Researcher: The target is a Bacillaceae member of the proteins of 100 residues with WXG, possibly a single domain.

Target sequence: MAKDVIIDQAELDTAKSSASKLKESLDNTYSQGEALLSLVQGSKWEGKSRDSFLAYLELLLQYHADLKDAASLQKKALDNIADYQADFQNDNLVKEVKSL

Starting binder: EESEIEEIARVFRKFAENAIENMEEILEVNPSVKDPRSVRIKKELSEQFKPVLKLIKTLQEFMEEEAKR

A model of the two together, with the target as the first chain:
């Protein structure tokens, strides 16, 4: 369903920048989560409450890794739109020249 | 120990705040791009954030209750 194929280049550039910042922020936050996991694992905290916290944190990090992957796909999708627009413009110019 | 638990809570709070800010950034990505693929992926990102946000809130509540015990 490819409605409104015409895309403002400035809006596309803004969206690509935002997606790139999001991916970077998710990567940084994931690293903070890994650091937190290591901090808990290396601490003297023990018992059922510590085990529960680690289990929830590990689950959260699994979901966060899926978010990182989805954000990477978002960035790639925006990059592909830019490449598609450039290829489409070049093809149209070639057709016009050949038809003269 | 309590000082280690307080440090862990402080680090977790910073992590949780940053994770919540990422949710806000997801909502702002592609505000003007109407390409169907980008719109669908943005919707999927927003849906994938809901369980993360729920887990963050659960961990925050757990850490605050443990700090009070």
């Amino acid at each position: 369903m490819a409605k409104d194929v015409i895309i403002d280049q400035a809006e596309l550039d803004t969206a690509k920048s935002s997606a790139s910042k999001l991916k970077e922020s998710l990567d940084n936050t994931y690293s903070q989560g890994e650091a937190l996991l290591s901090l808990v694992q290396g601490s003297k905290w023990e018992g059922k409450s510590r085990d529960s916290f680690l289990a929830y944190l590990e689950l959260l990090l699994q979901y966060h890794a899926d978010l990182k992957d989805a954000a990477s796909l978002q960035k790639k999708a925006l990059d592909n739109i830019a490449d598609y627009q450039a290829d489409f413009q070049n093809d149209n110019l070639v057709k016009e020249v050949k038809s003269l | 120990e309590e000082s280690e638990i307080e440090e862990i809570a402080r680090v977790f709070r910073k992590f949780a705040e940053n994770a919540i800010e990422n949710m806000e950034e997801i909502l702002e990505v592609n505000p003007s791009v109407k390409d169907p693929r980008s719109v669908r992926i943005k919707k999927e990102l927003s849906e994938q954030f809901k369980p993360v946000l729920k887990l963050i809130k659960t961990l925050q509540e757990f850490m605050e209750e443990e700090a009070k015990r």

All structures and binding outcomes here are computed from modelled complexes, not measured.

The first step mutates the binder with p.Glu4Asp, p.Asp35Ile and p.Ile41Phe. Glu4 touches target Ser43 and hydrogen-bonds to the Lys44 backbone, while Asp35 meets target Ile81 and Ile41 meets target Gln74. Should this count as a gain-of-binding variant?

Modeller: No, it is predicted to lose binding, and its placement becomes uncertain. The shorter aspartate may miss the backbone, but the other mutations could also contribute.

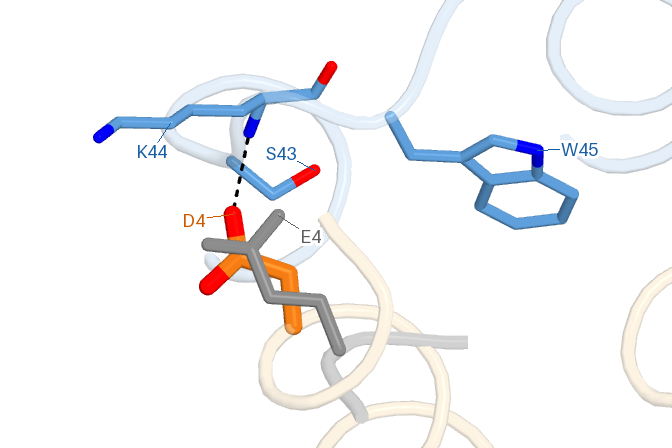
Binder p.Glu4Asp beside target Ser43, Lys44 and Trp45, with the old side chain gray, the new one orange and target residues blue. Dashes in these pictures mark polar contacts in a single prediction; some don't hold up in repeat predictions, and the text doesn't count them.

Researcher: Next come p.Glu25Asp, p.Lys42Phe and p.Phe62Tyr. Glu25 hydrogen-bonds to target Ser25, Lys42 grazes target Gln74, and Phe62 rests on target Phe53. Is this an improvement?

Modeller: No, a predicted regression, with no reliable binding mode. Shortening residue 25 may cost its hydrogen bond, though nothing isolates that effect.

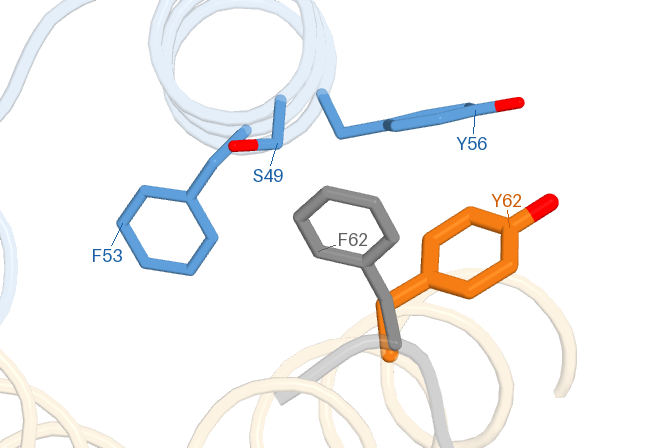
Binder p.Phe62Tyr near target Ser49, Phe53 and Tyr56.

Researcher: Assess whether p.Val11Leu, p.Ser32Ala and p.Gln48Asn damage binding. On the target, Val11 touches Leu36 and Leu39, Ser32 touches Glu11, and Gln48 touches Leu67.

Modeller: They do; predicted binding suffers. Ala32 keeps its partner, but Leu11 only brushes the target leucines and Asn48 has no stable contact. Binder Met23 gains target Leu67, while binder Glu7 and Val29 lose their contacts. Looser packing may explain the decline.

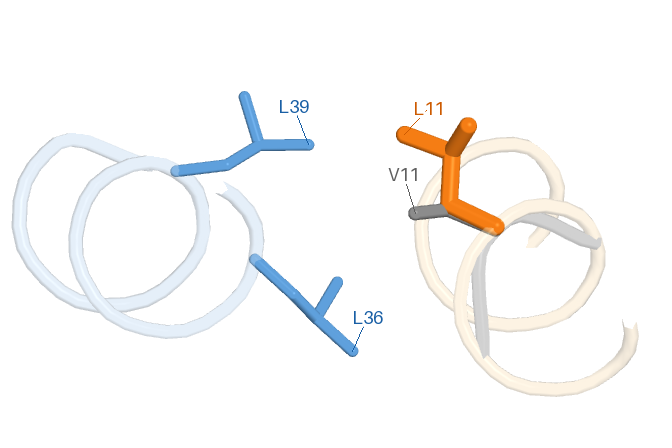
Binder p.Val11Leu beside target Leu36 and Leu39.

Researcher: In helix 1, Asn22 lies against target Ser25 and Leu26 and hydrogen-bonds to Thr29. Is p.Asn22Glu, with p.Phe62Trp at the contact with target Phe53, expected to enhance or reduce affinity?

Modeller: It is expected to reduce it, leaving no dependable pose. Glutamate is longer, charged and unable to donate a hydrogen bond, so it may fit Asn22's niche poorly.

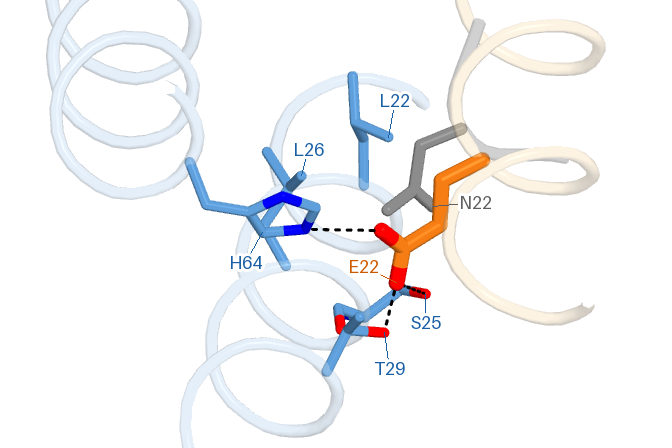
Binder p.Asn22Glu among target Leu22, Ser25, Leu26, Thr29 and His64.

Researcher: Now p.Asn22Glu comes with p.Asn18Phe and p.Leu45Ala. Asn18 hydrogen-bonds to target Gln32, and Leu45 sits against target Ala70, Ala71 and Gln74. Does this variant gain binding?

Modeller: No, the predicted loss is large, and the binder finds no clear position. Removing both amides and trimming a hydrophobic side chain probably weakens both helices' hold.

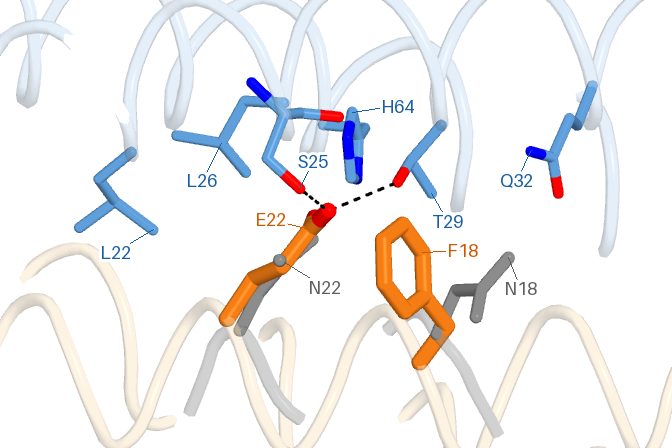
Binder p.Asn22Glu and p.Asn18Phe near target Ser25, Thr29 and Gln32.

Researcher: Do p.Asn18Ile, p.Ser32Glu and p.Gln48Ser improve binding? The original residues meet target Gln32, Glu11 and Leu67, respectively.

Modeller: No, modelled binding regresses and the arrangement is uncertain. Isoleucine, like phenylalanine, cannot make Asn18's side-chain hydrogen bond, and serine may be too short at 48.

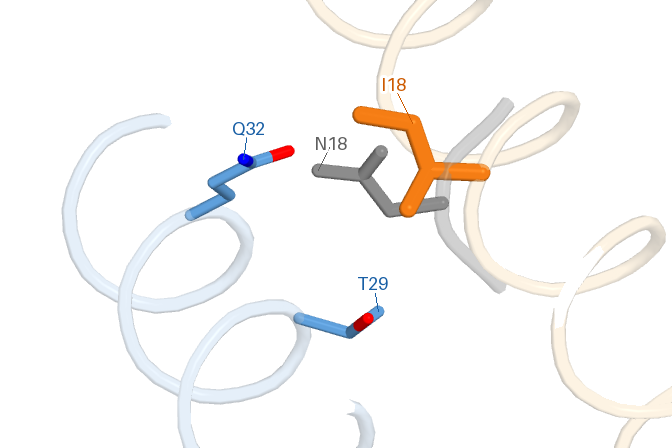
Binder p.Asn18Ile beside target Thr29 and Gln32.

Researcher: Assess whether p.Ser32Glu, p.Pro36Leu and p.Met63Leu harm binding. Ser32 touches target Glu11, Pro36 has no regular partner, and Met63 lies on target Trp45 and Phe53.

Modeller: They don't; predicted binding is about stable, and the starting design stays. Glu32 and Leu36 make no lasting contact, while Leu63 keeps both aromatic partners, suggesting that a similar hydrophobe serves there. Binder Leu59 gains target Leu60, and binder Phe12 loses target Phe53.

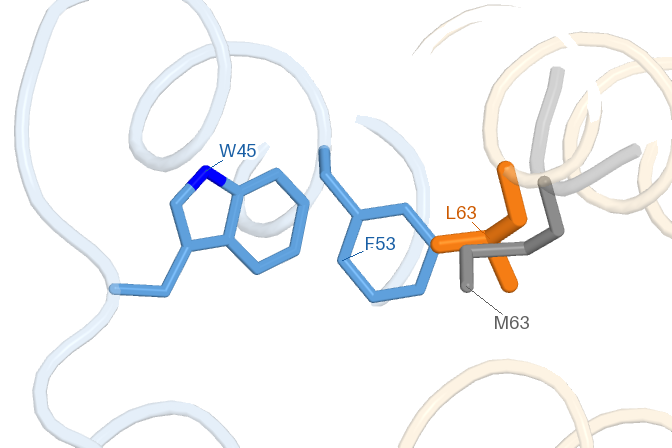
Binder p.Met63Leu against target Trp45 and Phe53.

Researcher: Ala19 just brushes target Thr29, and Leu45 sits by target Ala70, Ala71 and Gln74. Would p.Ala19Gly with p.Leu45Tyr raise or lower affinity?

Modeller: It is expected to lower it sharply, with no trustworthy pose. Glycine tends to destabilize helices, and tyrosine may be too bulky against the target's alanines.

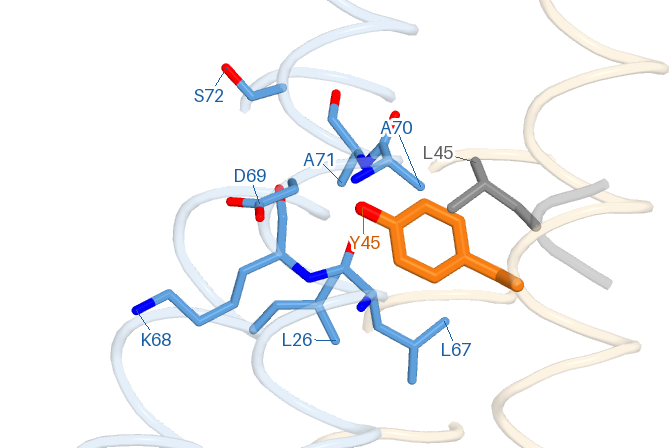
Binder p.Leu45Tyr, laid onto the earlier design's pose, near target Leu67, Ala70 and Ala71.

Researcher: Is p.Phe12Ile with p.Asn22Leu and p.Pro51Ser a gain-of-binding variant? On the target, Phe12 touches Leu36 and Phe53, Asn22 bonds to Thr29, and Pro51 meets Tyr63.

Modeller: No, it loses heavily in the prediction, and its placement is unresolved. Losing an aromatic ring could matter. Leucine at 22, like glutamate, also lacks the amide that may suit target Thr29.

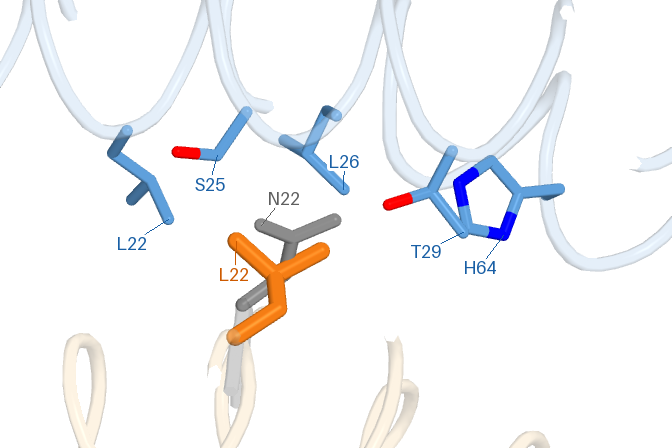
Binder p.Asn22Leu among target Leu22, Ser25, Leu26, Thr29 and His64.

Researcher: Do p.Val29Asn, p.Phe49Glu and p.Met63Gly represent an improvement? Val29 touches target Ser18, Phe49 target Leu26 and Leu67, and Met63 target Trp45 and Phe53.

Modeller: No, a computed regression. None of the replacements holds a contact. Binder Asn22 adds a hydrogen bond to target Ser25, but binder Ile5 and Phe62 lose target Trp45 and Phe53, and binder Glu4 loses packing against target Lys44. Stripping away hydrophobic surface is the likely cause.

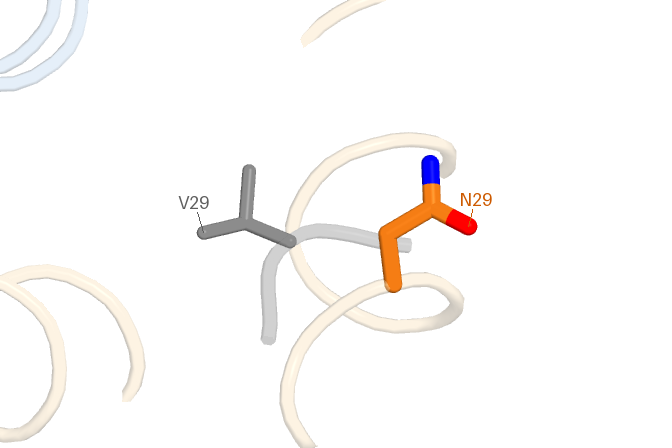
Binder p.Val29Asn, with the old binder laid onto the new pose and no target residue close enough to draw.

Researcher: Ile8 nestles among target Leu39, Val40 and Trp45, and loop residue Asn30 touches target Ala15. Do p.Ile8Thr and p.Asn30Gln damage binding?

Modeller: They do; predicted binding suffers badly, and no convincing pose emerges. A smaller, polar threonine probably suits that greasy patch poorly, though the loop mutation may share responsibility.

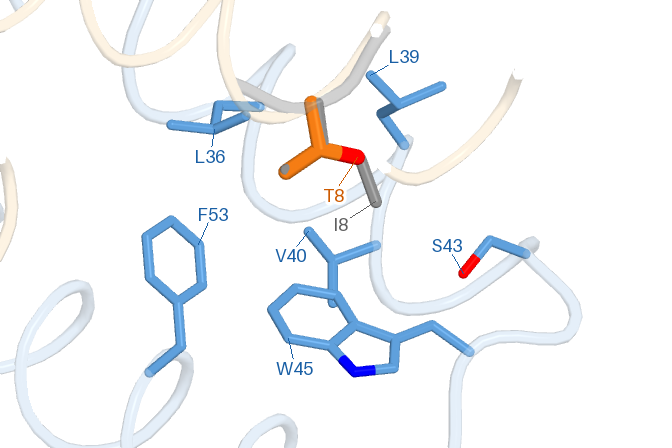
Binder p.Ile8Thr among target Leu36, Leu39, Val40 and Trp45.

Researcher: Are p.Glu4Phe and p.Phe62Trp together affinity-enhancing or affinity-reducing? Glu4 bonds to the target's Lys44 backbone, and Phe62 touches target Phe53.

Modeller: They are expected to be reducing. Phe4 lies against target Lys44 and Trp45, and Trp62 against target Ser49 and Phe53. The new packing may not repay the lost hydrogen bond.

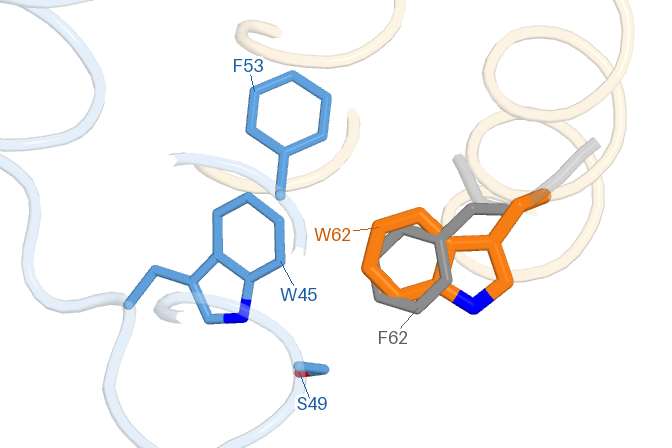
Binder p.Phe62Trp near target Trp45, Ser49 and Phe53.

Researcher: Does p.Pro36Leu with p.Leu45Ala gain binding? Pro36 has no consistent partner, while Leu45 contacts target Ala70, Ala71 and Gln74.

Modeller: No, predicted binding falls steeply and the pose is uncertain. Since p.Pro36Leu appears in the neutral seventh step, the likelier cause is a gap left by alanine at 45.

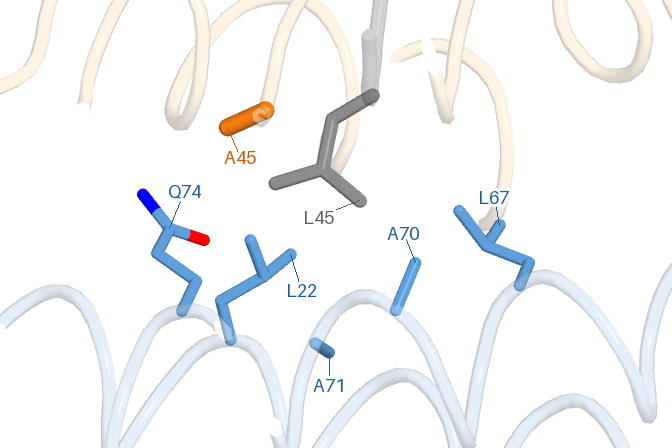
Binder p.Leu45Ala near target Leu67, Ala70, Ala71 and Gln74.

Researcher: Are p.Phe12Ile, p.Glu25Ala and p.Asn30Met an improvement? On the target, Phe12 meets Leu36 and Phe53, Glu25 bonds to Ser25, and Asn30 touches Ala15.

Modeller: No, a large predicted regression, without a reliable placement. Both variants with Ile12 fare very poorly, suggesting that the ring matters, although neither tests it alone.

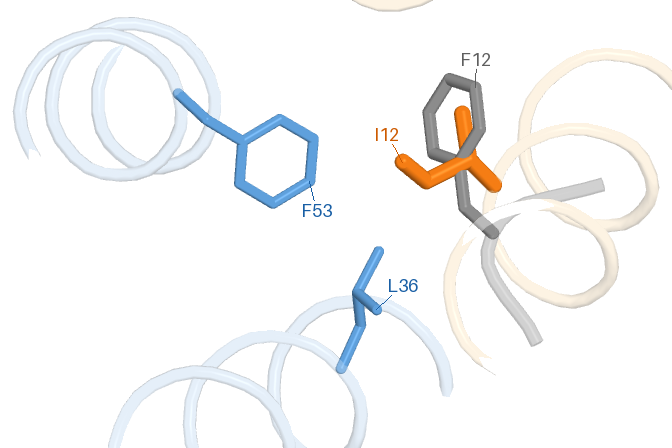
Binder p.Phe12Ile beside target Leu36 and Phe53.

Researcher: Assess whether p.Glu4Lys and p.Leu45Thr hurt binding. Glu4 engages target Ser43 and Lys44, and Leu45 target Ala70, Ala71 and Gln74.

Modeller: They do; modelled binding weakens. Lys4 keeps only target Ser43, and Thr45 makes no steady contact, although binder Asn22 gains target Leu22 and a hydrogen bond to Ser25. Alanine, tyrosine and threonine at 45 all accompany losses, so leucine's size and nonpolar shape seem to suit the site.

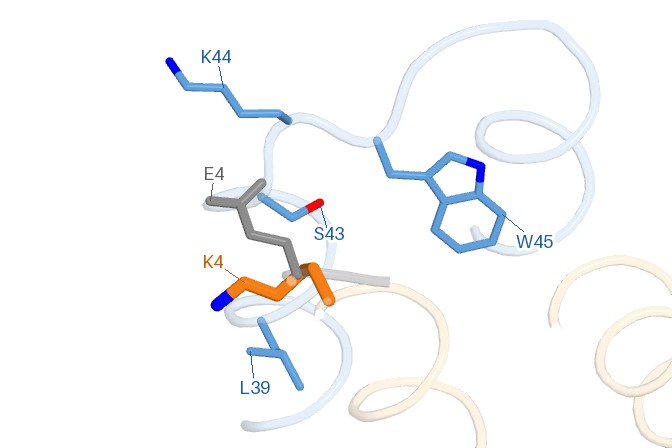
Binder p.Glu4Lys near target Leu39, Ser43, Lys44 and Trp45.

Researcher: Pro31 and Glu47 have no stable target partners, and Phe62 touches target Phe53. Should p.Pro31Lys, p.Glu47Leu and p.Phe62Trp enhance or reduce affinity?

Modeller: They are expected to enhance it, making this the best design so far. None of the new residues holds a steady contact. Elsewhere, binder Phe15 gains target Leu61, binder Asn18 gains target Thr29, and binder Asn22 bonds to target Ser25. Binder Pro51 and Leu55 lose target Tyr63, and Leu55 also loses target Leu59. The contacts don't identify the cause, and Trp62 also appears in two poorer variants.

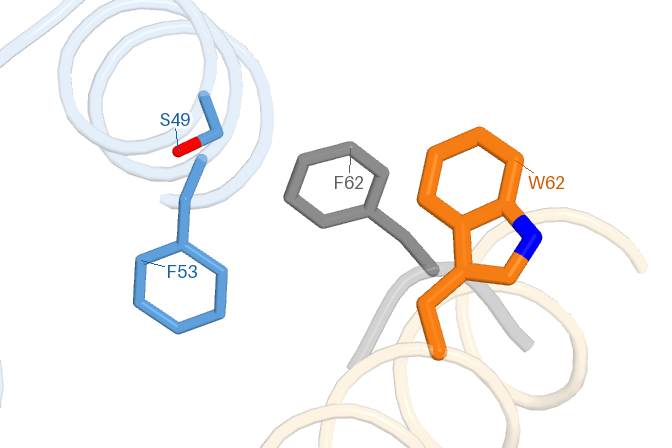
Binder p.Phe62Trp near target Ser49 and Phe53.

Researcher: On that new design, loop residue Val33 touches target Leu78, and Leu59 touches target Tyr56. Is p.Val33Pro with p.Leu59Phe a gain-of-binding variant?

Modeller: No, it is predicted to lose a great deal, with no dependable pose. Proline may distort the loop, or phenylalanine may crowd the target's aromatic residues.

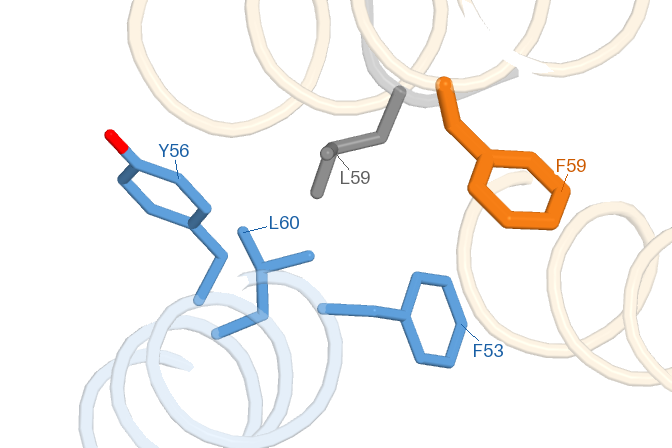
Binder p.Leu59Phe, laid onto the earlier design's pose, near target Phe53, Tyr56 and Leu60.

Researcher: In the best design so far, Val11 touches target Leu36 and Leu39, while Pro51 has no regular partner. Do p.Val11Lys and p.Pro51Leu improve binding?

Modeller: Yes, a large predicted improvement, and both are carried forward. Leu51 settles against target Tyr56, Leu59 and Leu60, while Lys11 only grazes valine's former partners. The binder shifts: its Phe12 reaches target Leu100, and its Arg13 and Ala16 reach target Val97. Binder Ile5 and Ile8 leave target Trp45, and binder Met23 leaves target Tyr63. Replacing proline plausibly regularizes helix 2 while adding hydrophobic surface, but Lys11 may also contribute.

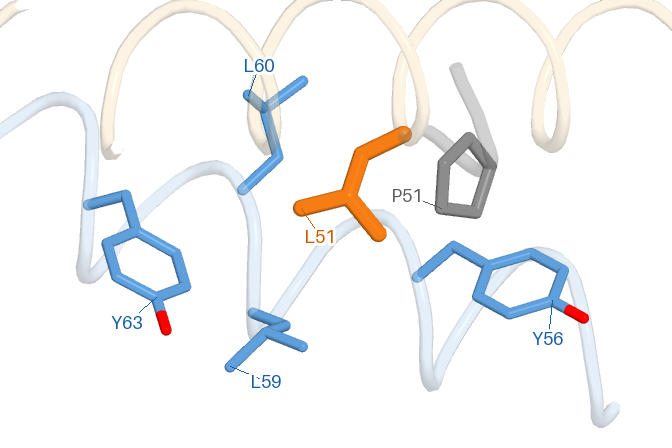
Binder p.Pro51Leu, with the old binder laid onto the new pose, near target Tyr56, Leu59, Leu60 and Tyr63.

Researcher: In that design, Pro36 has no lasting contact and Glu44 touches target Tyr63. Do p.Pro36Leu and p.Glu44Leu damage binding?

Modeller: They do; predicted binding suffers. Leu36 remains without a partner, and Leu44 meets target Asp66 and Leu67 as the pose shifts. Binder Asn30, Val33 and Ile41 gain contacts around target Gln74 and Leu78, but binder Phe12, Arg13 and Phe15 lose target Leu100, Val97 and Leu61. That trade appears unfavorable.

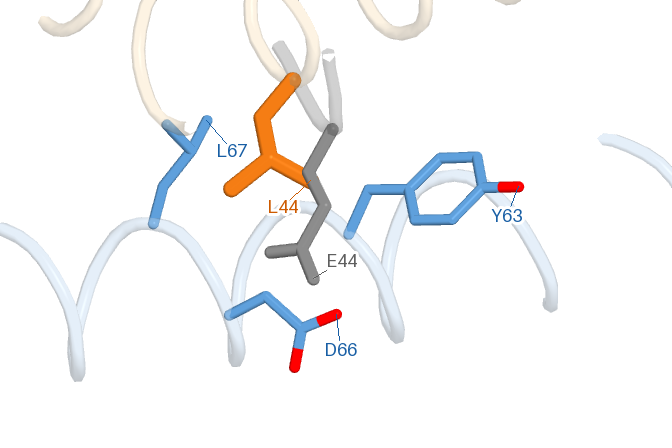
Binder p.Glu44Leu near target Tyr63, Asp66 and Leu67.

Researcher: Which design is best overall?

Modeller: The one carrying p.Val11Lys, p.Pro31Lys, p.Glu47Leu, p.Pro51Leu and p.Phe62Trp. Its modelled interface is confident, and it is predicted to bind far better than the start.

Final binder: EESEIEEIARKFRKFAENAIENMEEILEVNKSVKDPRSVRIKKELSLQFKLVLKLIKTLQEWMEEEAKR

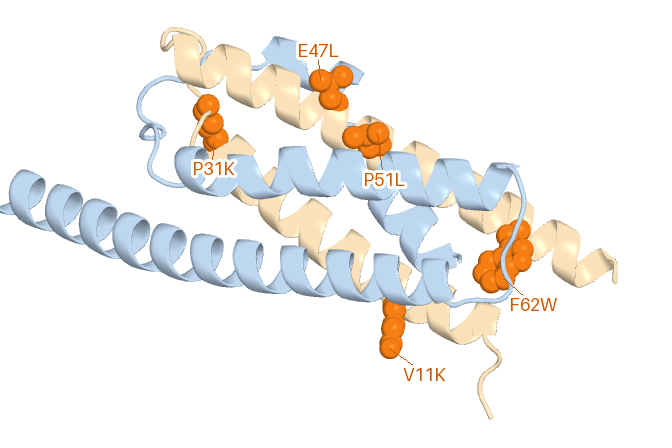
The final complex, with the target pale blue, the binder pale orange and side chains that differ from the start as orange spheres.

Researcher: What does this target want from a binder?

Modeller: The predictions favor two helices with broad hydrophobic faces. On the first, binder Ile8 covers target Leu39 and Val40, binder Phe12 reaches target Leu36, Phe53 and Leu100, and binder Phe15 meets target Leu57, Leu60 and Leu61. On the second, they favor leucine at 45 by target Leu67, leucines at 51 and 55 around target Tyr56, and hydrophobes at 49 and 56 facing the target's C-terminal stretch.

They also favor specific hydrogen-bonding groups: binder Glu4 for the target's Lys44 backbone, binder Asn18 for target Gln32, and binder Asn22 for target Ser25, Thr29 and His64.

Since mutations always come in groups, advice on single positions is inference. The predictions argue against replacing those polar residues, shrinking the hydrophobes at 8 and 12, putting bulky rings at 45 or 59, and adding glycine within the helices.